The target is a LytR/AlgR family response regulator transcription factor from Shouchella.

Target sequence: MKIHVSKNRLFVIKRNQMVVISLNELLYIERIGSRSLIQTCTRMVEVNLSLKQISETLPNNFVRSHKSFIINKERIIEINTLNTNTVECVFEGDKSALLTKNNVDILFS

Starting minibinder sequence: DRRRLRQRLRRLVRDFLGDDSDPDAFERLFRAAAALYRELLPDEGPDEAAIRRALMRMMRRARRAR

Predicted complex (target, then binder):
């Protein structure tokens, strides 16, 4: 499985299929076990690539916010403190991802 | 014993929200939650994504209650 980014779209290239995801609709990517789950406004697409591999293909509005998350900082609606070092980033549809506070300055760059 | 599972999960979330916050704390919370599902609901094969979503909802509720 390979991924490619071109003209504001993420292409997930499988053996018999290509899934096309608009980067504008991509909210965050979450790592669960050996799977990476791409969360958009309307769907969730599983890929078997690491967050590091995926991050290397994405433009700079996508940031590695946490060990388990890449977020689209342009789609964040609300940011809430959870504990001393962890922040919740809220997206539309009550979807949320995590941000380590050491990384909060990335949201302003 | 779904009621007991929910009580135990709420305690794990509360501990996470009040802890010393190392980078692996959330992953430990997730693994502990998955273990509780296996212990208390062994006939259900919980999807890890569903467990993750349940934890995120519980964290949001616990935060708002403060």
């Amino acid at each position: 499985m390979k991924i490619h980014v071109s003209k504001n779209r993420l292409f997930v290239i499988k053996r018999n299929q290509m899934v096309v995801i608009s980067l504008n609709e991509l909210l965050y990517i979450e790592r669960i076990g050996s799977r990476s789950l791409i969360q958009t406004c309307t769907r969730m697409v599983e890929v078997n690539l690491s967050l590091k591999q995926i991050s290397e293909t994405l433009p700079n509005n996508f940031v590695r916010s946490h060990k388990s998350f890449i977020i689209n900082k342009e789609r964040i609606i609300e940011i809430n403190t959870l504990n001393t070092n962890t922040v919740e980033c809220v997206f539309e549809g009550d979807k949320s991802a995590l941000l380590t506070k050491n990384n909060v300055d990335i949201l302003f760059s | 014993d779904r009621r007991r599972l929910r009580q135990r999960l709420r305690r794990l979330v509360r501990d996470f929200l009040g802890d010393d916050s190392d980078p692996d704390a959330f992953e430990r919370l997730f693994r502990a939650a998955a273990a509780l599902y296996r212990e208390l609901l062994p006939d259900e094969g919980p999807d890890e994504a569903a467990i993750r979503r349940a934890l995120m909802r519980m964290m949001r509720r616990a935060r708002r209650a403060r």

All structures and effects described here come from computation, and none has been measured in an experiment.

The first variant changes binder Phe16 to Met and Arg64 to Lys, which is predicted to destabilize the complex. In the starting design, Phe16 in helix 1 rests against target Thr86 and makes a backbone hydrogen bond to target Asn83, while Arg64 in helix 3 only grazes target Asp94. The variant has no reliably modelled binding position, so neither replacement can be singled out.

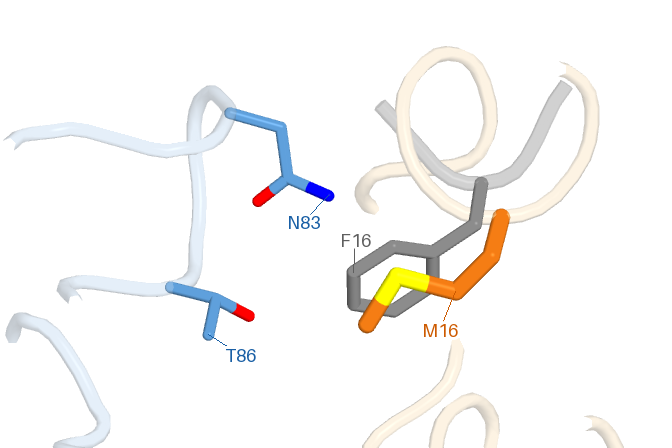
Phe16 to Met near target Asn83 and Thr86, with the old side chain gray, the new one orange and target residues blue. The close-ups each come from a single predicted structure, whose polar contacts are dashed; the text goes by what most predictions agree on, which may be fewer bonds.

Combining Leu17 to Val, Pro23 to Glu, Leu36 to Ala and Met56 to Ile is also predicted to destabilize the complex. Leu17 originally touches target Leu82, and Met56 lies across target strand residues Ser96, Ala97 and Leu98; the other two make no lasting contact. The variant's placement is uncertain, leaving the cause open.

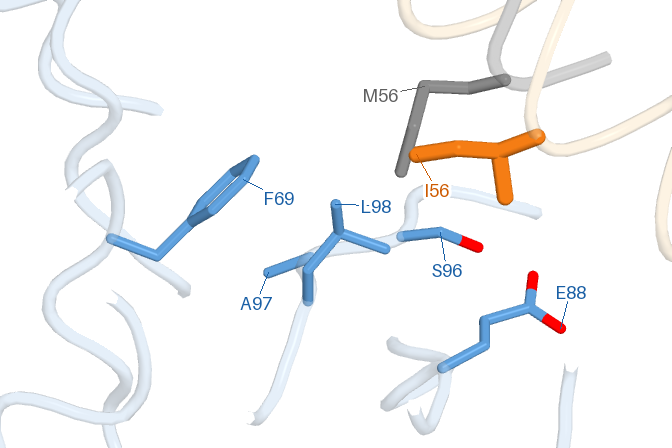
Met56 to Ile beside target Phe69, Glu88, Ser96, Ala97 and Leu98.

Arg60 to Lys, alone in helix 3, has a destabilizing predicted effect. The arginine forms a salt bridge with target Glu88 and hydrogen bonds to target Ser96 and the Asp94 backbone. Lysine keeps the charge but lacks the broad guanidinium group, so it may bridge these partners less well, although no dependable model shows this.

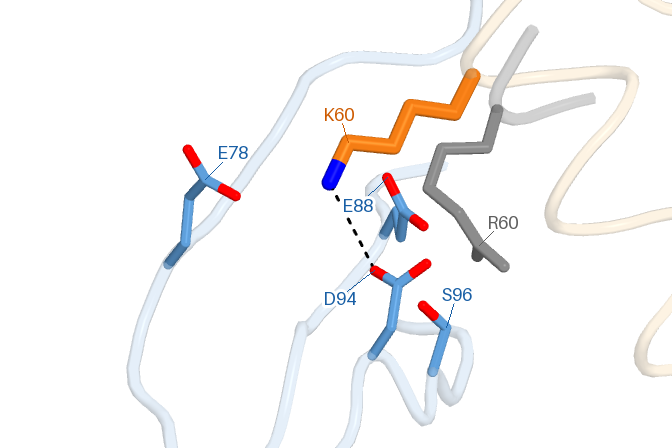
Arg60 to Lys among target Glu78, Glu88, Asp94 and Ser96.

Changing Asp24 to Tyr in helix 2 is expected to destabilize the complex. Asp24 pairs with Lys67 on a target loop, and a bulky, neutral tyrosine cannot make that salt bridge. This is a plausible cause, though the variant cannot be placed with confidence.

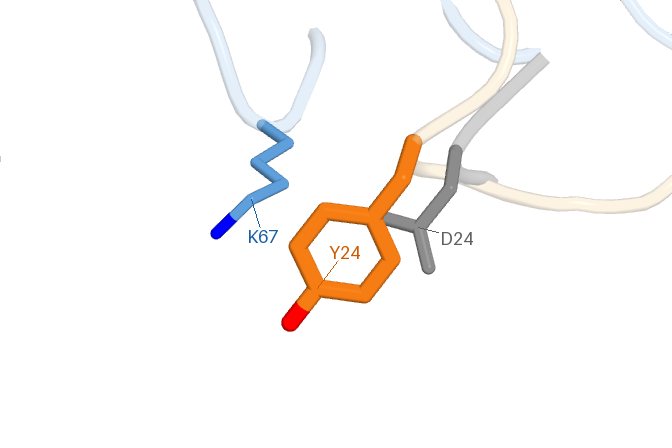
Asp24 to Tyr next to target Lys67.

With Leu17 to Phe, Glu27 to Asn and Arg64 to Glu, the prediction is a less stable complex. These positions start out beside target Leu82, Ser68 and Asp94, respectively. A glutamate near Asp94 could be repelled, but the replacements come together and the new contacts are unresolved. The starting design remains the current lead.

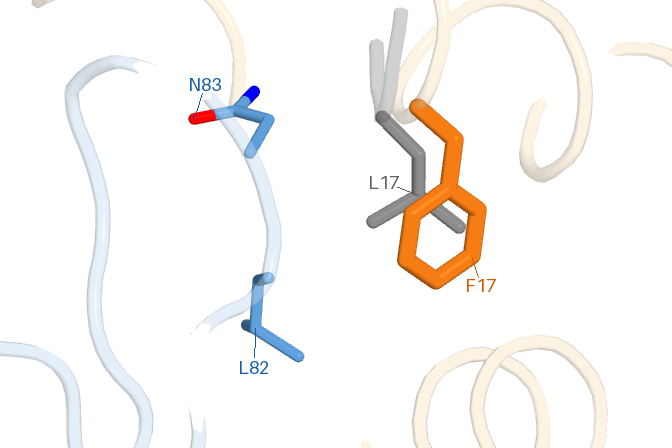
Leu17 to Phe near target Leu82 and Asn83.

A variant carrying Phe26 to Trp, Ala49 to Phe, Arg60 to Val and Arg63 to Ser leaves predicted stability about the same and is not kept. In helix 2, Trp26 extends the original contact with target Leu98 to His66 and Phe69, while Phe49 in helix 3 leans on target Leu37. Both arginines' salt bridges to target Glu88 disappear, and Ser63 hydrogen bonds to the target Thr81 backbone. The gains may offset the losses, so Arg60 is not indispensable in every setting.

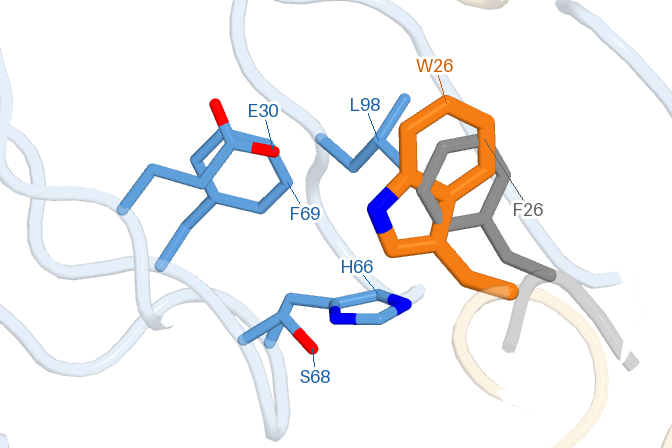
Phe26 to Trp with target Glu30, His66, Ser68, Phe69 and Leu98.

Leu17 to Arg, by itself, is predicted to destabilize the complex severely. No trustworthy arrangement emerges, but putting a long, charged side chain where leucine met the nonpolar target Leu82 is likely to be costly.

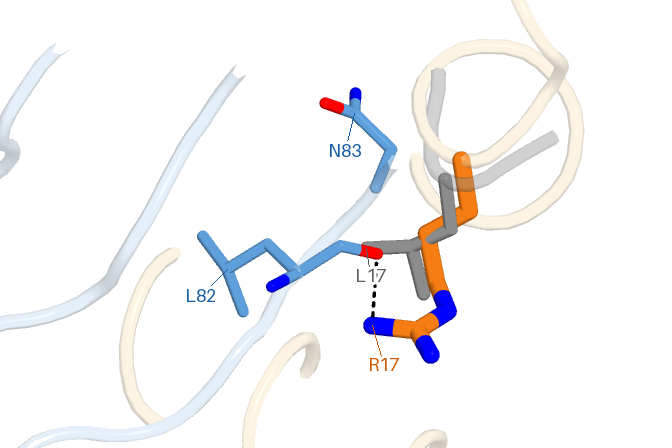
Leu17 to Arg beside target Leu82 and Asn83.

Pairing Leu17 to Ile with Ala49 to Leu makes little difference to computed stability, and the current lead stays. Ile17 only skims target Leu82, which binder Met59 now contacts, and Leu49 reaches target Met44. Position 17 apparently tolerates a looser nonpolar contact, at least in this combination.

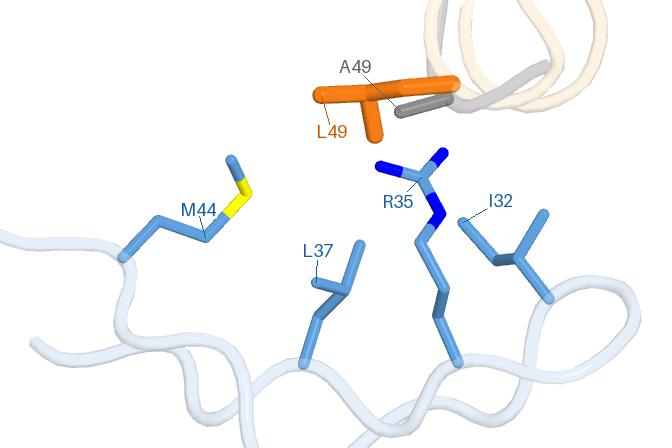
Ala49 to Leu near target Ile32, Arg35, Leu37 and Met44.

Pro23 to Glu, in the loop before helix 2, is predicted to stabilize the complex, and this variant becomes the current lead. Neither residue holds a steady contact with the target here, so contacts do not explain the gain. Greater loop freedom or added negative charge in the vicinity of target Lys67 might contribute.

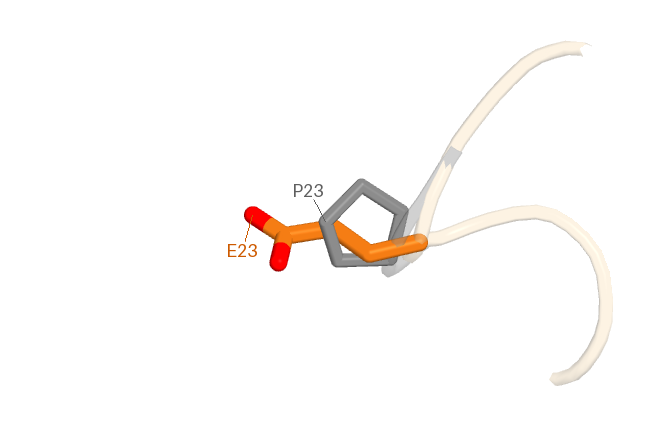
Pro23 to Glu, with no target residue close enough to be drawn.

On this new background, Met56 to Ile is computed to destabilize the complex and is dropped. Isoleucine still touches target Ser96 and Leu98 but trades Ala97 for Glu88. Some contacts appear elsewhere, yet binder Arg60 loses its hydrogen bond to target Asp94 and binder Arg63 its salt bridge to target Glu88. The shorter, branched side chain may disturb these neighbors in this particular design.

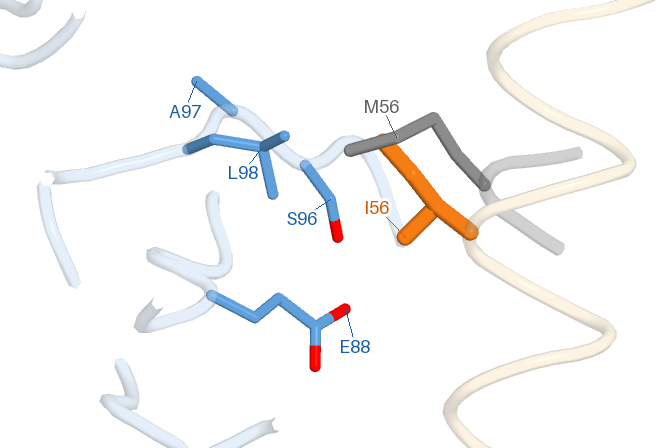
Met56 to Ile against target Glu88, Ser96, Ala97 and Leu98.

Together, Arg53 to Gln and Arg63 to Ala in helix 3 are predicted to stabilize the complex, and both enter the current lead. Arg53 merely brushed target Met44, whereas Gln53 hydrogen bonds to target Tyr28 and the Ser96 backbone, a role suited to its amide. Ala63 gives up target Asn80 and Glu88 and sits against Leu82. Binder Phe26 and Arg52 also gain contact with target Phe69, suggesting that the helices settle differently, though the credit cannot be divided between the replacements.

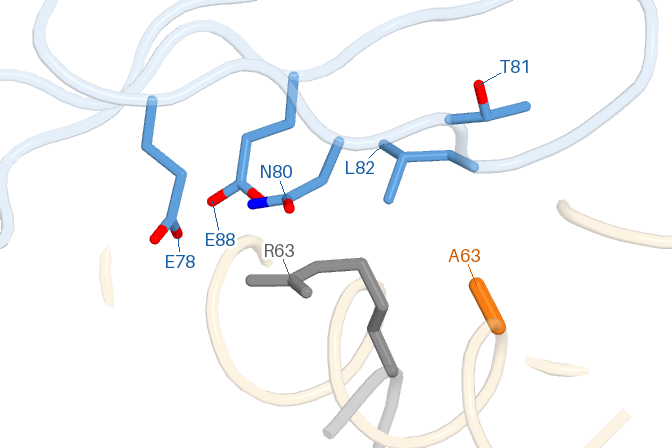
Arg63 to Ala near target Glu78, Asn80, Thr81, Leu82 and Glu88.

Next come Leu36 to Ala, Leu41 to Phe and Met58 to Ala, which are predicted to destabilize the complex and are left behind. None of these positions steadily touches the target before or after. However, binder Leu17 loses target Leu82, and binder Phe26 loses target His66 and Phe69. Altered packing within the binder may be shifting its interface residues.

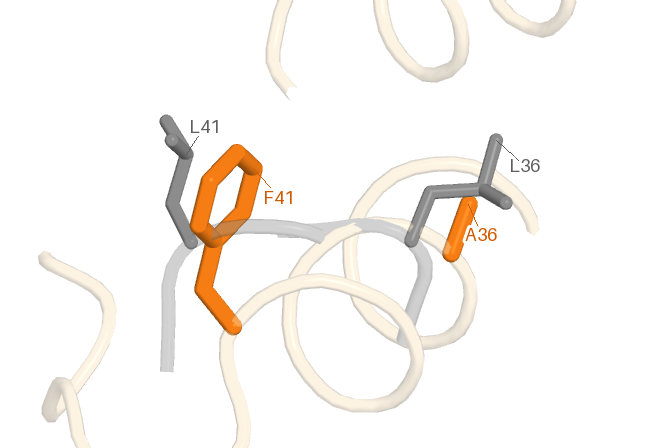
Leu36 to Ala and Leu41 to Phe, with no target residue near enough to be shown.

Predicted stability is essentially unchanged by Leu17 to Val with Ser21 to Gly, so the current lead stands. Val17 lacks the leucine's firm contact with target Leu82 and its backbone hydrogen bond to target Asn83, but binder Phe16 now rests on Asn83, perhaps compensating. Loop position 21 stays only lightly engaged with target Asn85.

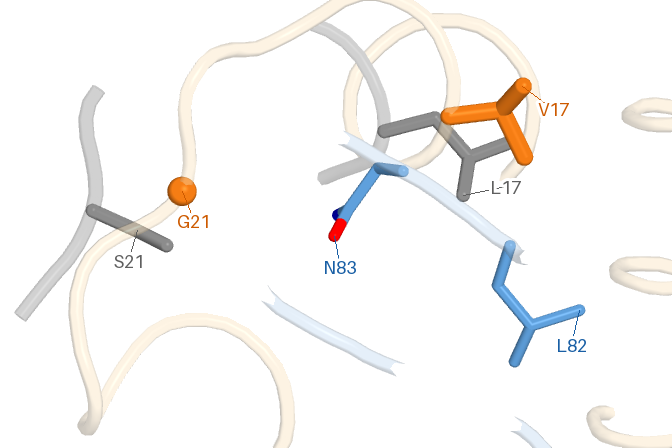
Leu17 to Val and Ser21 to Gly beside target Leu82 and Asn83.

A variant with Arg14 to Glu, Leu17 to Val and Phe30 to Ala is expected to stabilize the complex and takes over as the current lead. Position 14 in helix 1 has no steady partner, Val17 again loosens its hold on target Leu82, and Ala30 in helix 2 forfeits contact with target Ile32. Binder Phe16 gains contact with target Asn83 and binder Arg52 with target Glu30, while contacts to target His66 and Phe69 are lost. These exchanges do not clearly account for the improvement.

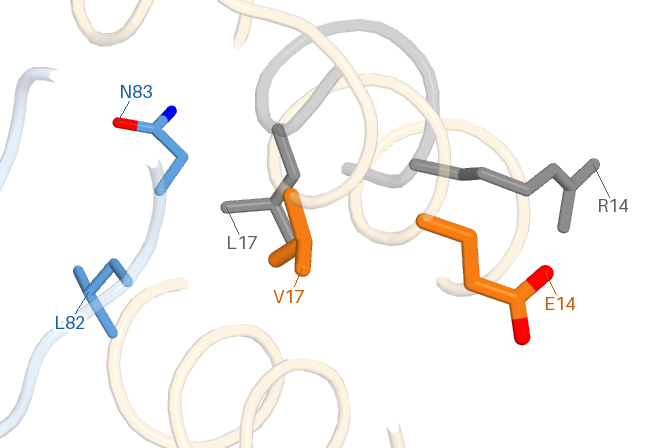
Leu17 to Val and Arg14 to Glu, with target Leu82 and Asn83.

For Arg6 to Glu, Ser21 to Gly, Leu29 to Ala and Met58 to Ala, the predicted effect is stabilizing, and all four join the current lead. Only position 21 meets the target: glycine loses the serine's hydrogen bond to target Asn83 but keeps the backbone bond to Asn85. Elsewhere, binder Arg57 bonds to the target Asp94 backbone and binder Arg60 reaches target Asn80, while hydrogen bonds to target Thr84 and Arg31 vanish. The benefit may be indirect, through the binder's shape or reduced positive charge.

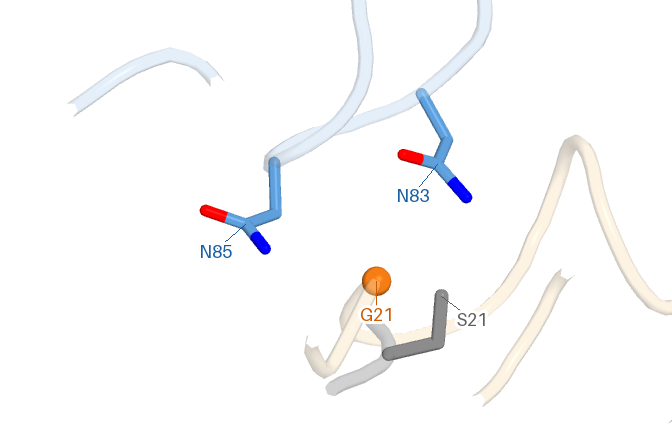
Ser21 to Gly next to target Asn83 and Asn85.

Applied to this lead, Met56 to Ile leaves the modelled complex about as stable as before and is not adopted. Isoleucine keeps target Ser96 and Leu98 and exchanges Phe69 and Ala97 for Glu88. No other contacts are lost this time, which suggests that its cost depends on the surrounding residues.

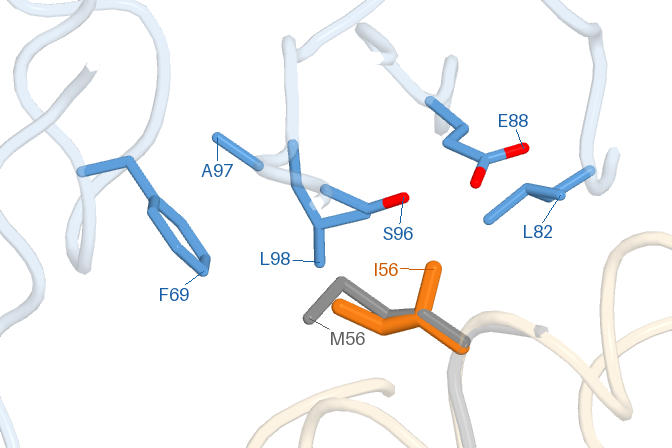
Met56 to Ile amid target Phe69, Leu82, Glu88, Ser96, Ala97 and Leu98.

Asp15 to Glu, Ala35 to Gly and Met56 to Ile together have no clear effect on predicted stability, and none is carried forward. Positions 15 and 35, in helices 1 and 2, have no lasting target contact. Ile56 makes the same exchange as before, and binder Arg60 loses its hydrogen bond to target Ser96 without evident penalty.

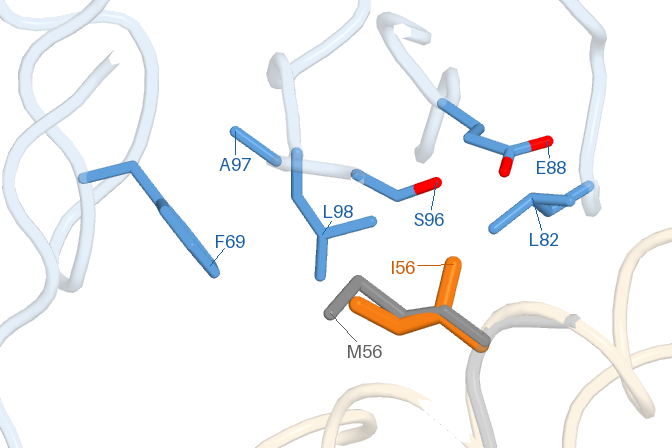
Met56 to Ile, shown with target Phe69, Leu82, Glu88, Ser96, Ala97 and Leu98.

The best design overall carries Glu6, Glu14, Val17, Gly21, Glu23, Ala29, Ala30, Gln53, Ala58 and Ala63. It is predicted to form a far more stable complex than the starting design, and its interface is modelled with confidence.

Final sequence: DRRRLEQRLRRLVEDFVGDDGDEDAFERAARAAAALYRELLPDEGPDEAAIRQALMRAMRRAARAR

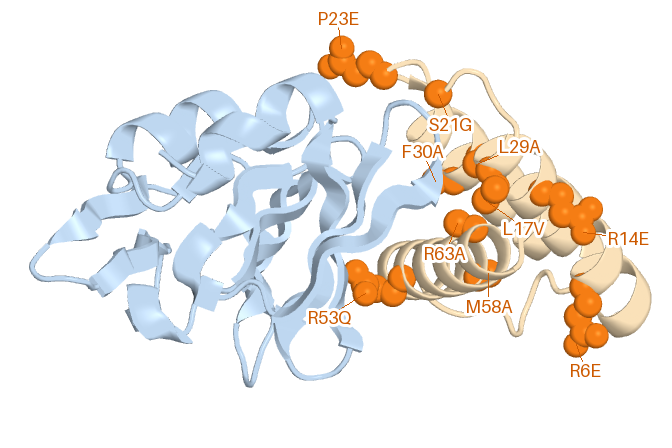
The final complex, with the target pale blue, the binder pale orange and side chains that differ from the start as orange spheres.

For this target, the predictions favor a nonpolar center with matched polar partners around it. Binder Met56 covers target Phe69 and Ser96 to Leu98, beside an aromatic residue at binder position 26. Binder Phe16, Met59 and a small Ala63 gather around target Leu82, while backbone hydrogen bonds from binder positions 16 and 21 hold the target's Asn83 to Asn85 stretch.

Around this center, the favored design places basic residues against the target's acids: binder Arg52 with Glu30, Arg60 with Glu88 and Asp94, and Arg64 with Glu78. Acidic binder residues Asp24 and Glu23 flank target Lys67, and binder Gln53 offers an amide to target Tyr28 and Ser96. Position 17 accepts a modest aliphatic side chain.

The predictions argue against arginine at binder position 17, tyrosine at 24 and lysine at 60, and isoleucine at 56 is at best neutral. Residues away from the interface also deserve care, since replacing them can move predicted stability in either direction.